# A minibinder against a CheY-like receiver domain

The starting design is a small protein that meets its target with a strand and a helix. The strand pairs with the edge of the target's sheet, and the helix lies on a largely hydrophobic surface alongside. The target is a CheY-like response regulator receiver domain from Campylobacterales. All structures here are computer models, and the binding outcomes are predicted from them, not measured.

Target: MYKVMIIEDEPLIALDLTKILEKKGFEVTGHVGNFEDAHALFHANKPDIILSDIKLEDNESGIEVIKELKKISDFSVVYLTSYGDDEIVEKALQTHPVAYITKPFKESV

Starting binder: QSYSYIRVRFFDPNGEPAGPYIFRYDEDEDEVEVIERDGDFDEEELEKKFDPKIVKLIMALVKNQ

Predicted starting complex, target first:
């Protein structure tokens, strides 16, 4: 069973992501919105994958949170964000992600 | 009919990107289709090139966005 930790500061979004992943057989270790909580959760239950937004509350960056957690141990990182700028992607690449996902938009037909 | 669109880039162990792929999720049919740039998306081929657990995670996200 793959363990996923979610870094997302909007609780309703984090809950939706949790439900999606659990329905498909992933174990979600929890969701957190800042570094302090991410650090605590990471130590309590090491994930195989971190699904992270980039912009967090109080000008914290998911990229910086990932950099700090990588000092502790390794994991796969997937970014899920509304930002697709080359500059932001270049900074995210410094964390060696396995995927970068731009958040969905809806088109009705 | 409602569609959701997600853009994904995959990265191999050397940091080389694949994509971007645009996935279209058909909410009424609960189906996913690649609609941008390549058109020739094969989940099994991606699982050969990339970590299968990552591909499965992304497909889960696409189907419920």
């Amino acid at each position: 069973m793959y363990k996923v930790m979610i870094i997302e500061d909007e609780p309703l979004i984090a809950l939706d992501l949790t439900k999606i992943l659990e329905k498909k057989g992933f174990e979600v270790t929890g969701h957190v919105g800042n570094f302090e909580d991410a650090h605590a959760l990471f130590h309590a239950n090491k994930p195989d994958i971190i699904l992270s937004d980039i912009k967090l509350e109080d000008n914290e960056s998911g990229i910086e949170v990932i950099k700090e957690l990588k000092k502790i141990s390794d994991f796969s990182v997937v970014y899920l964000t509304s930002y697709g700028d080359d500059e932001i992607v270049e900074k995210a690449l410094q964390t060696h992600p396995v995927a970068y996902i731009t958040k969905p938009f809806k088109e009705s037909v | 009919q409602s569609y959701s669109y997600i853009r994904v880039r995959f990265f191999d162990p050397n940091g080389e990107p694949a994509g971007p792929y645009i996935f279209r999720y058909d909410e009424d049919e609960d189906e996913v289709e690649v609609i941008e740039r390549d058109g020739d998306f094969d989940e099994e081929e991606l699982e050969k090139k990339f970590d299968p657990k990552i591909v499965k995670l992304i497909m889960a996200l696409v189907k419920n966005q």

The binder's Tyr3 to Phe11 form backbone hydrogen bonds along the target's Val98 to Glu107. On the binder's helix, Ile54, Leu57, Ile58 and Leu61 face target side chains including Phe26, Ile49, Leu51 and Ile101. Every swap is in the binder, and each mutant is made from and compared with the baseline, the best design so far.

## The rim of the interface

What happens with Y3K, E27K and I58T? The mutant ranks about level with the baseline, which stays. Binder position 3 loses its backbone bond to the target's Glu107, and position 27 its salt bridge to the target's Lys106, while the binder's Thr58 still meets the target's Ile101. The lost contacts may be dispensable, or offset by new packing elsewhere.

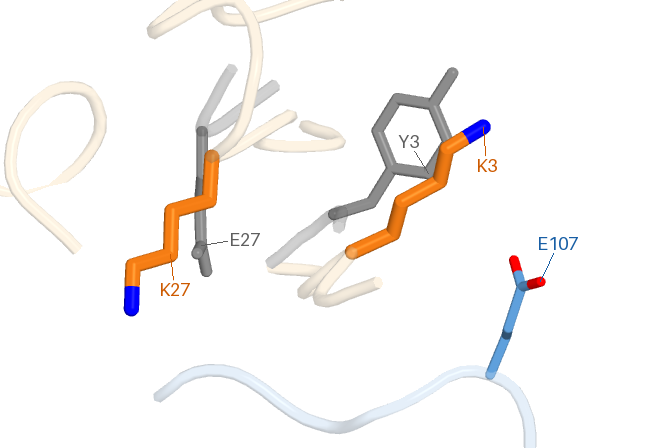
Y3K and E27K near Glu107, with old side chains in gray, new ones in orange and target residues in blue. Dashes in these pictures mark polar contacts in a single prediction; the discussion ignores those that don't recur across predictions.

How do the helix swaps K53A and K56Y fare? Predicted binding is essentially unchanged, and neither is kept. The binder's short Ala53 still touches the target's Tyr2 but no longer reaches Ile49. Its Tyr56 packs against the target's Lys24 and Phe26 and hydrogen-bonds to the Lys24 backbone, so gain and loss may cancel.

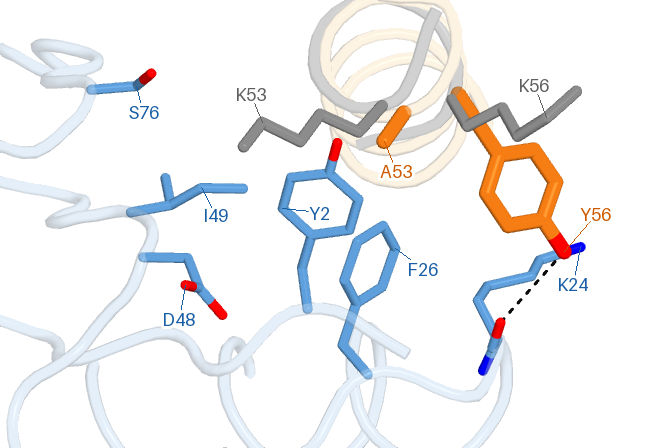
K53A and K56Y beside the target's Tyr2, Lys24, Phe26 and Ile49.

## The pairing strand and its surroundings

What comes of I6L, F11Y and L57M together? This mutant is expected to be a stronger binder and becomes the baseline. Where the binder's Leu57 met the target's Phe26 and Ile49, the longer, flexible Met57 also reaches Val4, Leu21 and Val78. On the strand, the binder's Leu6 trades the target's Pro104 for Ile101 and Lys103, while its Tyr11 stays on the target's Leu93, Pro97 and Val98 but leaves Ala99 and Tyr100. Fuller hydrophobic packing is a plausible cause, though no swap can be credited alone.

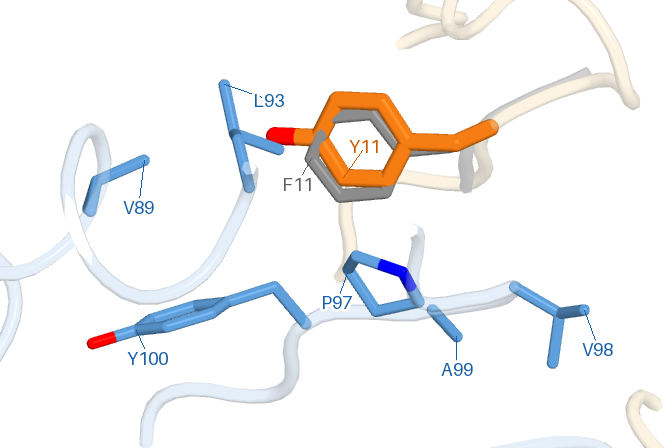
F11Y among the target's Leu93, Pro97, Val98 and Tyr100.

And R9T with D40S? Predicted affinity is higher, so both swaps are carried forward. The binder's Thr9 makes the same backbone bond to the target's Tyr100 as arginine did, and binder position 40 has no lasting target contact either way. Threonine suits strands and might steady this one, but the contacts do not explain the gain.

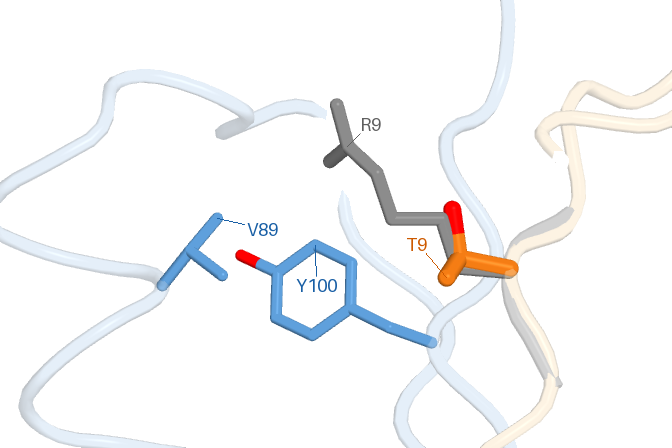
R9T next to the target's Val89 and Tyr100.

## The helix face

Where do R37E, K53R and N64G leave the design? It ranks lower, and the baseline stands. The binder's Arg53 keeps the target's Tyr2 and Ile49 and adds a hydrogen bond to Ser76, while binder position 37 stays out of contact. The binder's Gly64 only grazes the target's Ile20, where asparagine packed, so a looser helix end may contribute.

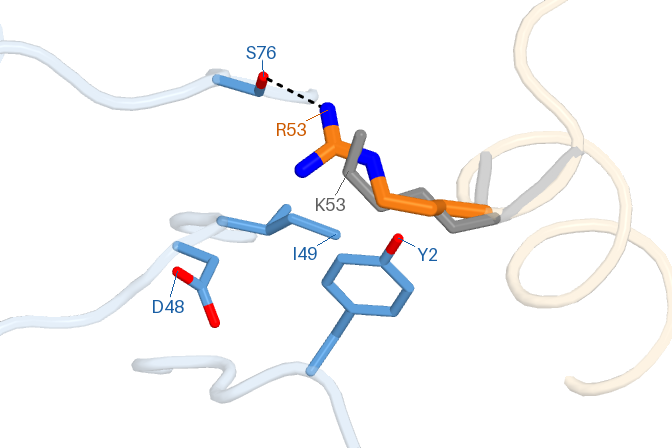
K53R near the target's Tyr2, Ile49 and Ser76.

What if K53R comes with I54M and A60S? The mutant is predicted to bind worse. The binder's Ile54 touched the target's Ile49, Val78 and Val98, but Met54 keeps only Val98. The binder's Arg53 also loses the target's Ile49, while its Ser60 stays against the target's Lys24. Thinner cover of this hydrophobic patch is a likely cost.

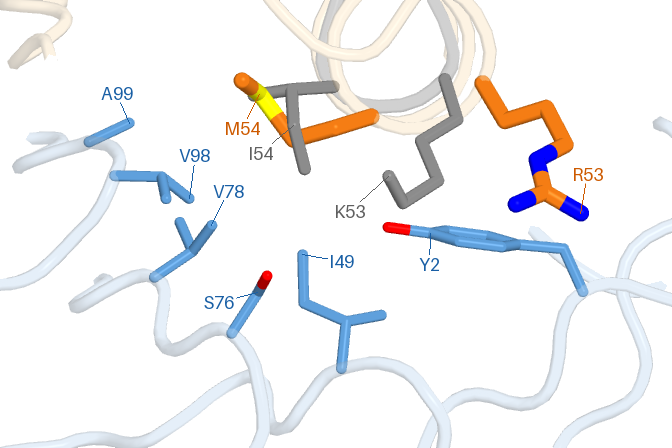
I54M and K53R by the target's Tyr2, Ile49, Val78 and Val98.

What is the effect of L6I, M57S and N64D? Predicted binding is far weaker. The binder's small, polar Ser57 touches only the target's Phe26, leaving the rest of methionine's pocket. The binder's Ile6 returns to the target's Pro104, and its Asp64 stays on the target's Ile20. The underfilled pocket seems the most probable cause.

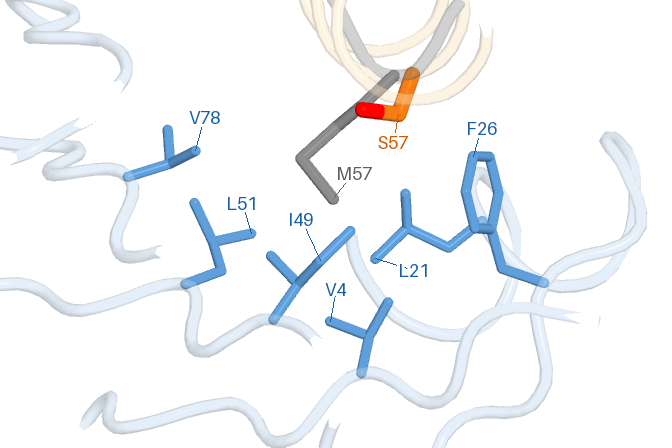
M57S amid the target's Val4, Leu21, Phe26, Ile49 and Val78.

How does the design respond to V8I, I58L and A60V? It is expected to be a much weaker binder. Binder positions 8 and 58 both still meet the target's Ile101, and the binder's Val60 adds the target's Ile20 to its Lys24 contact. Further along, however, binder residues 53, 54 and 57 lose the target's Ile49, Val78 and Val4, respectively. Even modest changes of shape may unseat the helix.

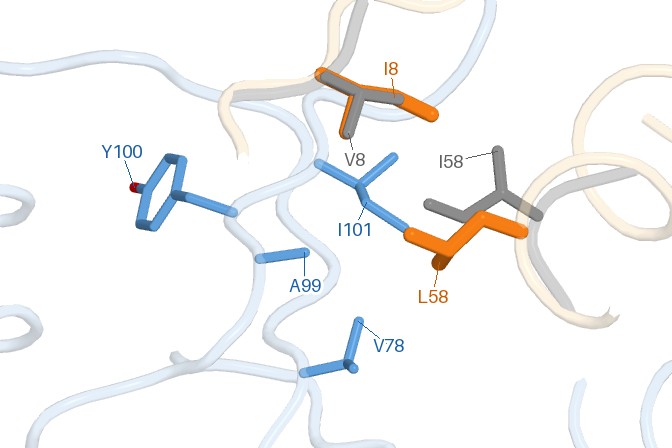
V8I and I58L around the target's Ile101.

What about I54L, A60F and K63H? Predicted affinity is lower. The binder's Phe60 gains the target's Ile20, and its His63 removes a positive charge near the target's Lys24. But the binder's Leu54 misses the target's Val78, and its Met57 loses the target's Val4 and Val78. New contact at the edge apparently cannot replace deeper packing.

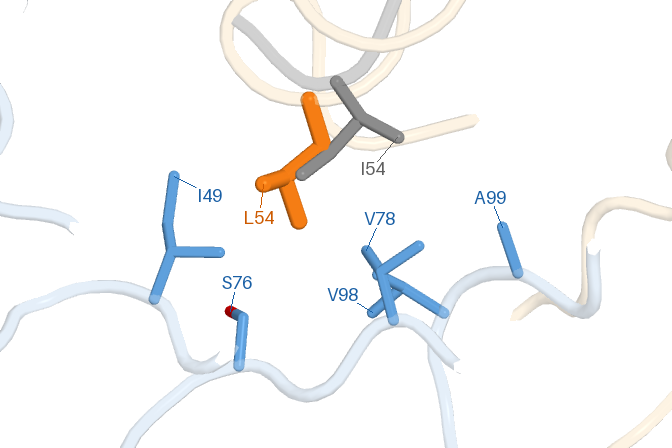
I54L facing the target's Ile49, Val78 and Val98.

Does pairing K53R with M59F change anything? The mutant ranks about the same and is not adopted. The binder's Arg53 holds the target's Tyr2 but not Ile49, and binder position 59 has no steady target contact with either side chain.

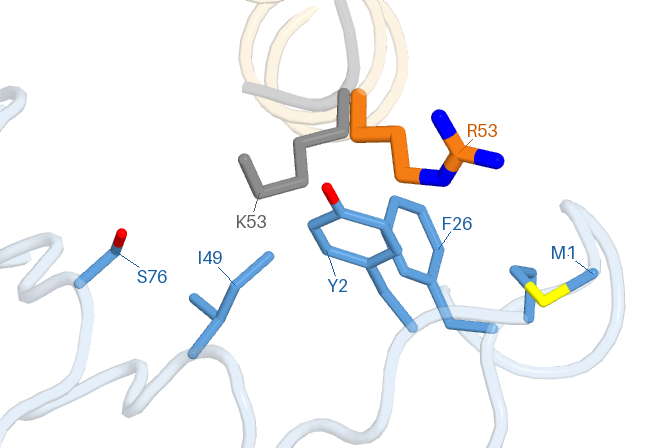
K53R with the target's Tyr2, Phe26 and Ile49.

And K49M alongside K53R? Again, predicted binding is about equal, and the baseline stays. Binder position 49, on the other helix, remains off the interface, and the binder's Arg53 again packs only on the target's Tyr2. Arginine seems tolerated here, which points to its companion swaps in the earlier, lower-ranked mutants.

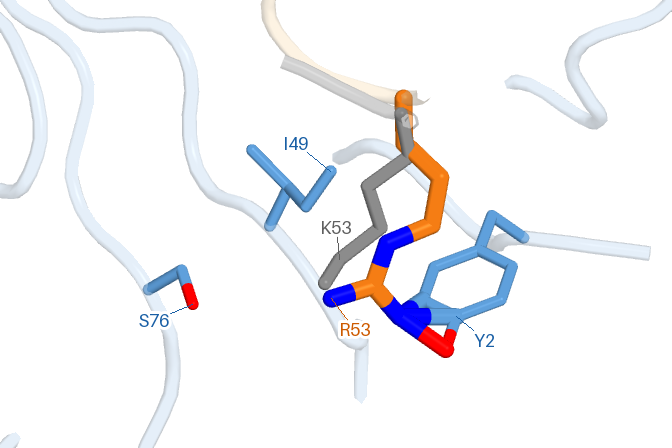
K53R alongside the target's Tyr2, Ile49 and Ser76.

## Across the strand and the helix

What follows from the strand swaps T9N and F10M? The mutant is predicted to bind far worse. The binder's Asn9 keeps the backbone bond to the target's Tyr100, and its Met10, like phenylalanine, just brushes the target's Val98 and Ala99. The contacts leave the drop unexplained. Asparagine suits strands less well, and Phe10 may support the binder's own fold.

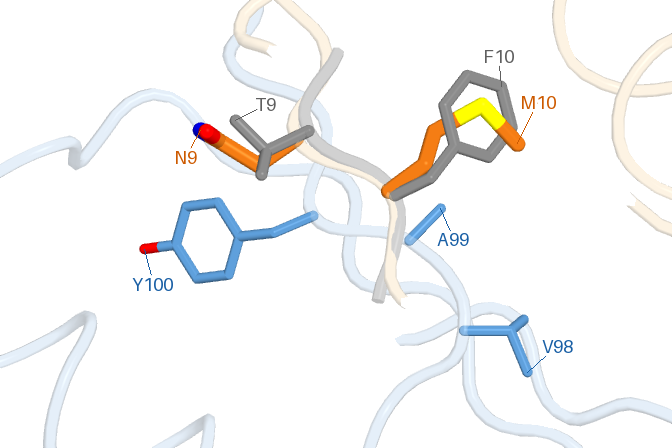
T9N and F10M opposite the target's Val98, Ala99 and Tyr100.

How do L61F, K63V and N64T compare? This mutant ranks far lower. The binder's Leu61 sat on the target's Leu51 and Leu80, whereas Phe61 leaves Leu80 and spreads onto Leu17, Ile20 and Leu21. The binder's Val63 has no steady contact, and its Thr64 keeps the target's Ile20. The ring may fit poorly despite touching more, or valine and threonine may weaken the helix end.

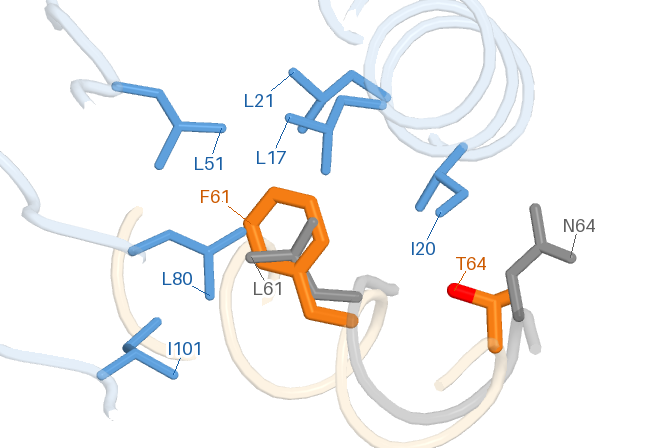
L61F and N64T near the target's Leu17, Ile20, Leu51 and Leu80.

What do R7E, I54T and M57E do? Predicted affinity is much lower. The binder's Glu7 preserves the backbone bond to the target's Thr102, but its Thr54 retains only the target's Val98, and its Glu57 only the target's Phe26. Polar and charged groups are costly to bury, which probably makes them poor partners for this greasy surface.

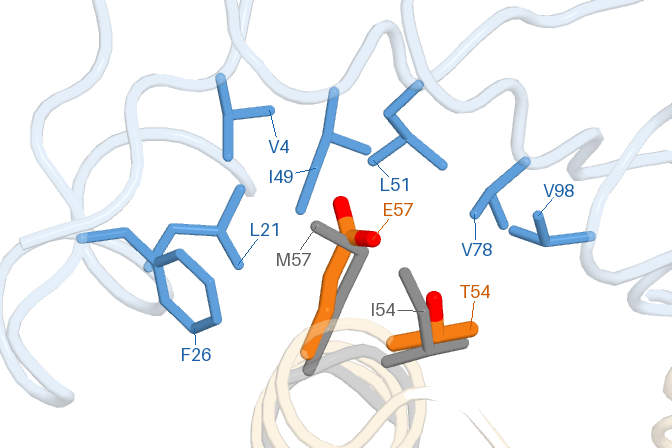
M57E and I54T against the target's Phe26, Ile49, Val78 and Val98.

What is the result of F10V with K53S? The mutant is expected to be a far weaker binder. The binder's Val10 still only skims the target, and its Ser53 keeps the target's Tyr2 but loses Ile49. Binder residues 54 and 58 also slip off the target's Val78 and Ile101. Since position 53 has shed Ile49 before without apparent cost, suspicion falls on the loss of Phe10.

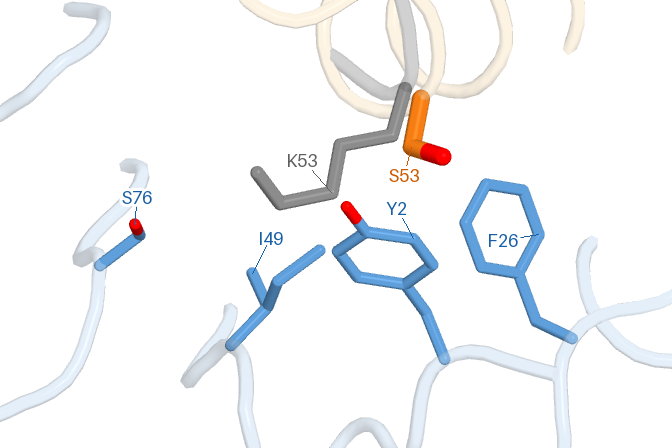
K53S close to the target's Tyr2, Phe26 and Ile49.

How do T9V, F10D and N64S turn out? Predicted binding is far weaker, and the mutant has no reliably modelled position on the target, so its contacts cannot be read. In the baseline, the binder's Thr9 pairs with the target's Tyr100 and its Asn64 rests on the target's Ile20. A charged aspartate replacing the binder's Phe10 could disrupt the strand or the fold.

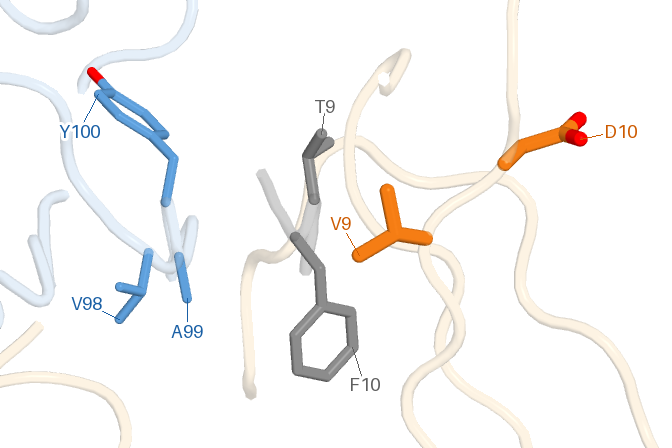
T9V and F10D, overlaid on the baseline's pose, by the target's Val98, Ala99 and Tyr100.

What happens when I54M joins A60R? The mutant is predicted to bind much worse. The binder's Met54 keeps the target's Ile49 and Val98 but exchanges Val78 for Ser76. The binder's Arg60 places a positive charge beside the target's Lys24, where alanine was small and neutral. Repulsion and shallower packing may both contribute.

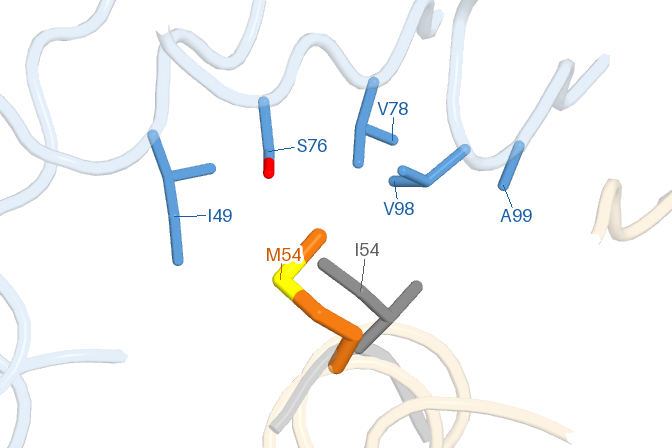
I54M among the target's Ile49, Ser76, Val78 and Val98.

## What the target wants

The best design carries I6L, R9T, F11Y, D40S and L57M. It ranks far higher than the start, and its interface is modelled with confidence.

Final binder: QSYSYLRVTFYDPNGEPAGPYIFRYDEDEDEVEVIERDGSFDEEELEKKFDPKIVKMIMALVKNQ

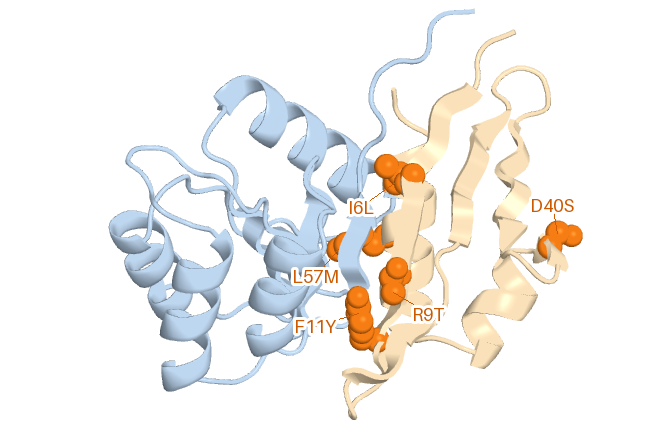
The final complex, with the target in pale blue, the binder in pale orange and the changed side chains as orange spheres.

The predictions favor a strand whose positions 7, 9 and 11 pair backbone to backbone with the target's Thr102, Tyr100 and Val98. The favored binder has hydrophobic Leu6 and Val8 on the target's Ile101, a strand-friendly Thr9, and an aromatic ring at 11 against the target's Leu93 and Pro97. Its Phe10 seems worth keeping despite scant contact, since every mutant replacing it ranks far lower.

On the helix, the predictions favor closely fitted hydrophobic side chains: Ile54 reaching the target's Val78, Met57 filling the pocket around the target's Val4, Leu21 and Phe26, and Leu61 on the target's Leu51 and Leu80. A small Ala60 beside the target's Lys24 and Asn64 on the target's Ile20 complete the face, while binder positions 49, 53 and 59 look more forgiving.

Because the swaps come in groups, these preferences remain inferences. The predictions argue against polar residues at binder positions 54 and 57, extra bulk at 60 and 61, added positive charge near the target's Lys24, and gaining edge contacts at the expense of the hydrophobic center.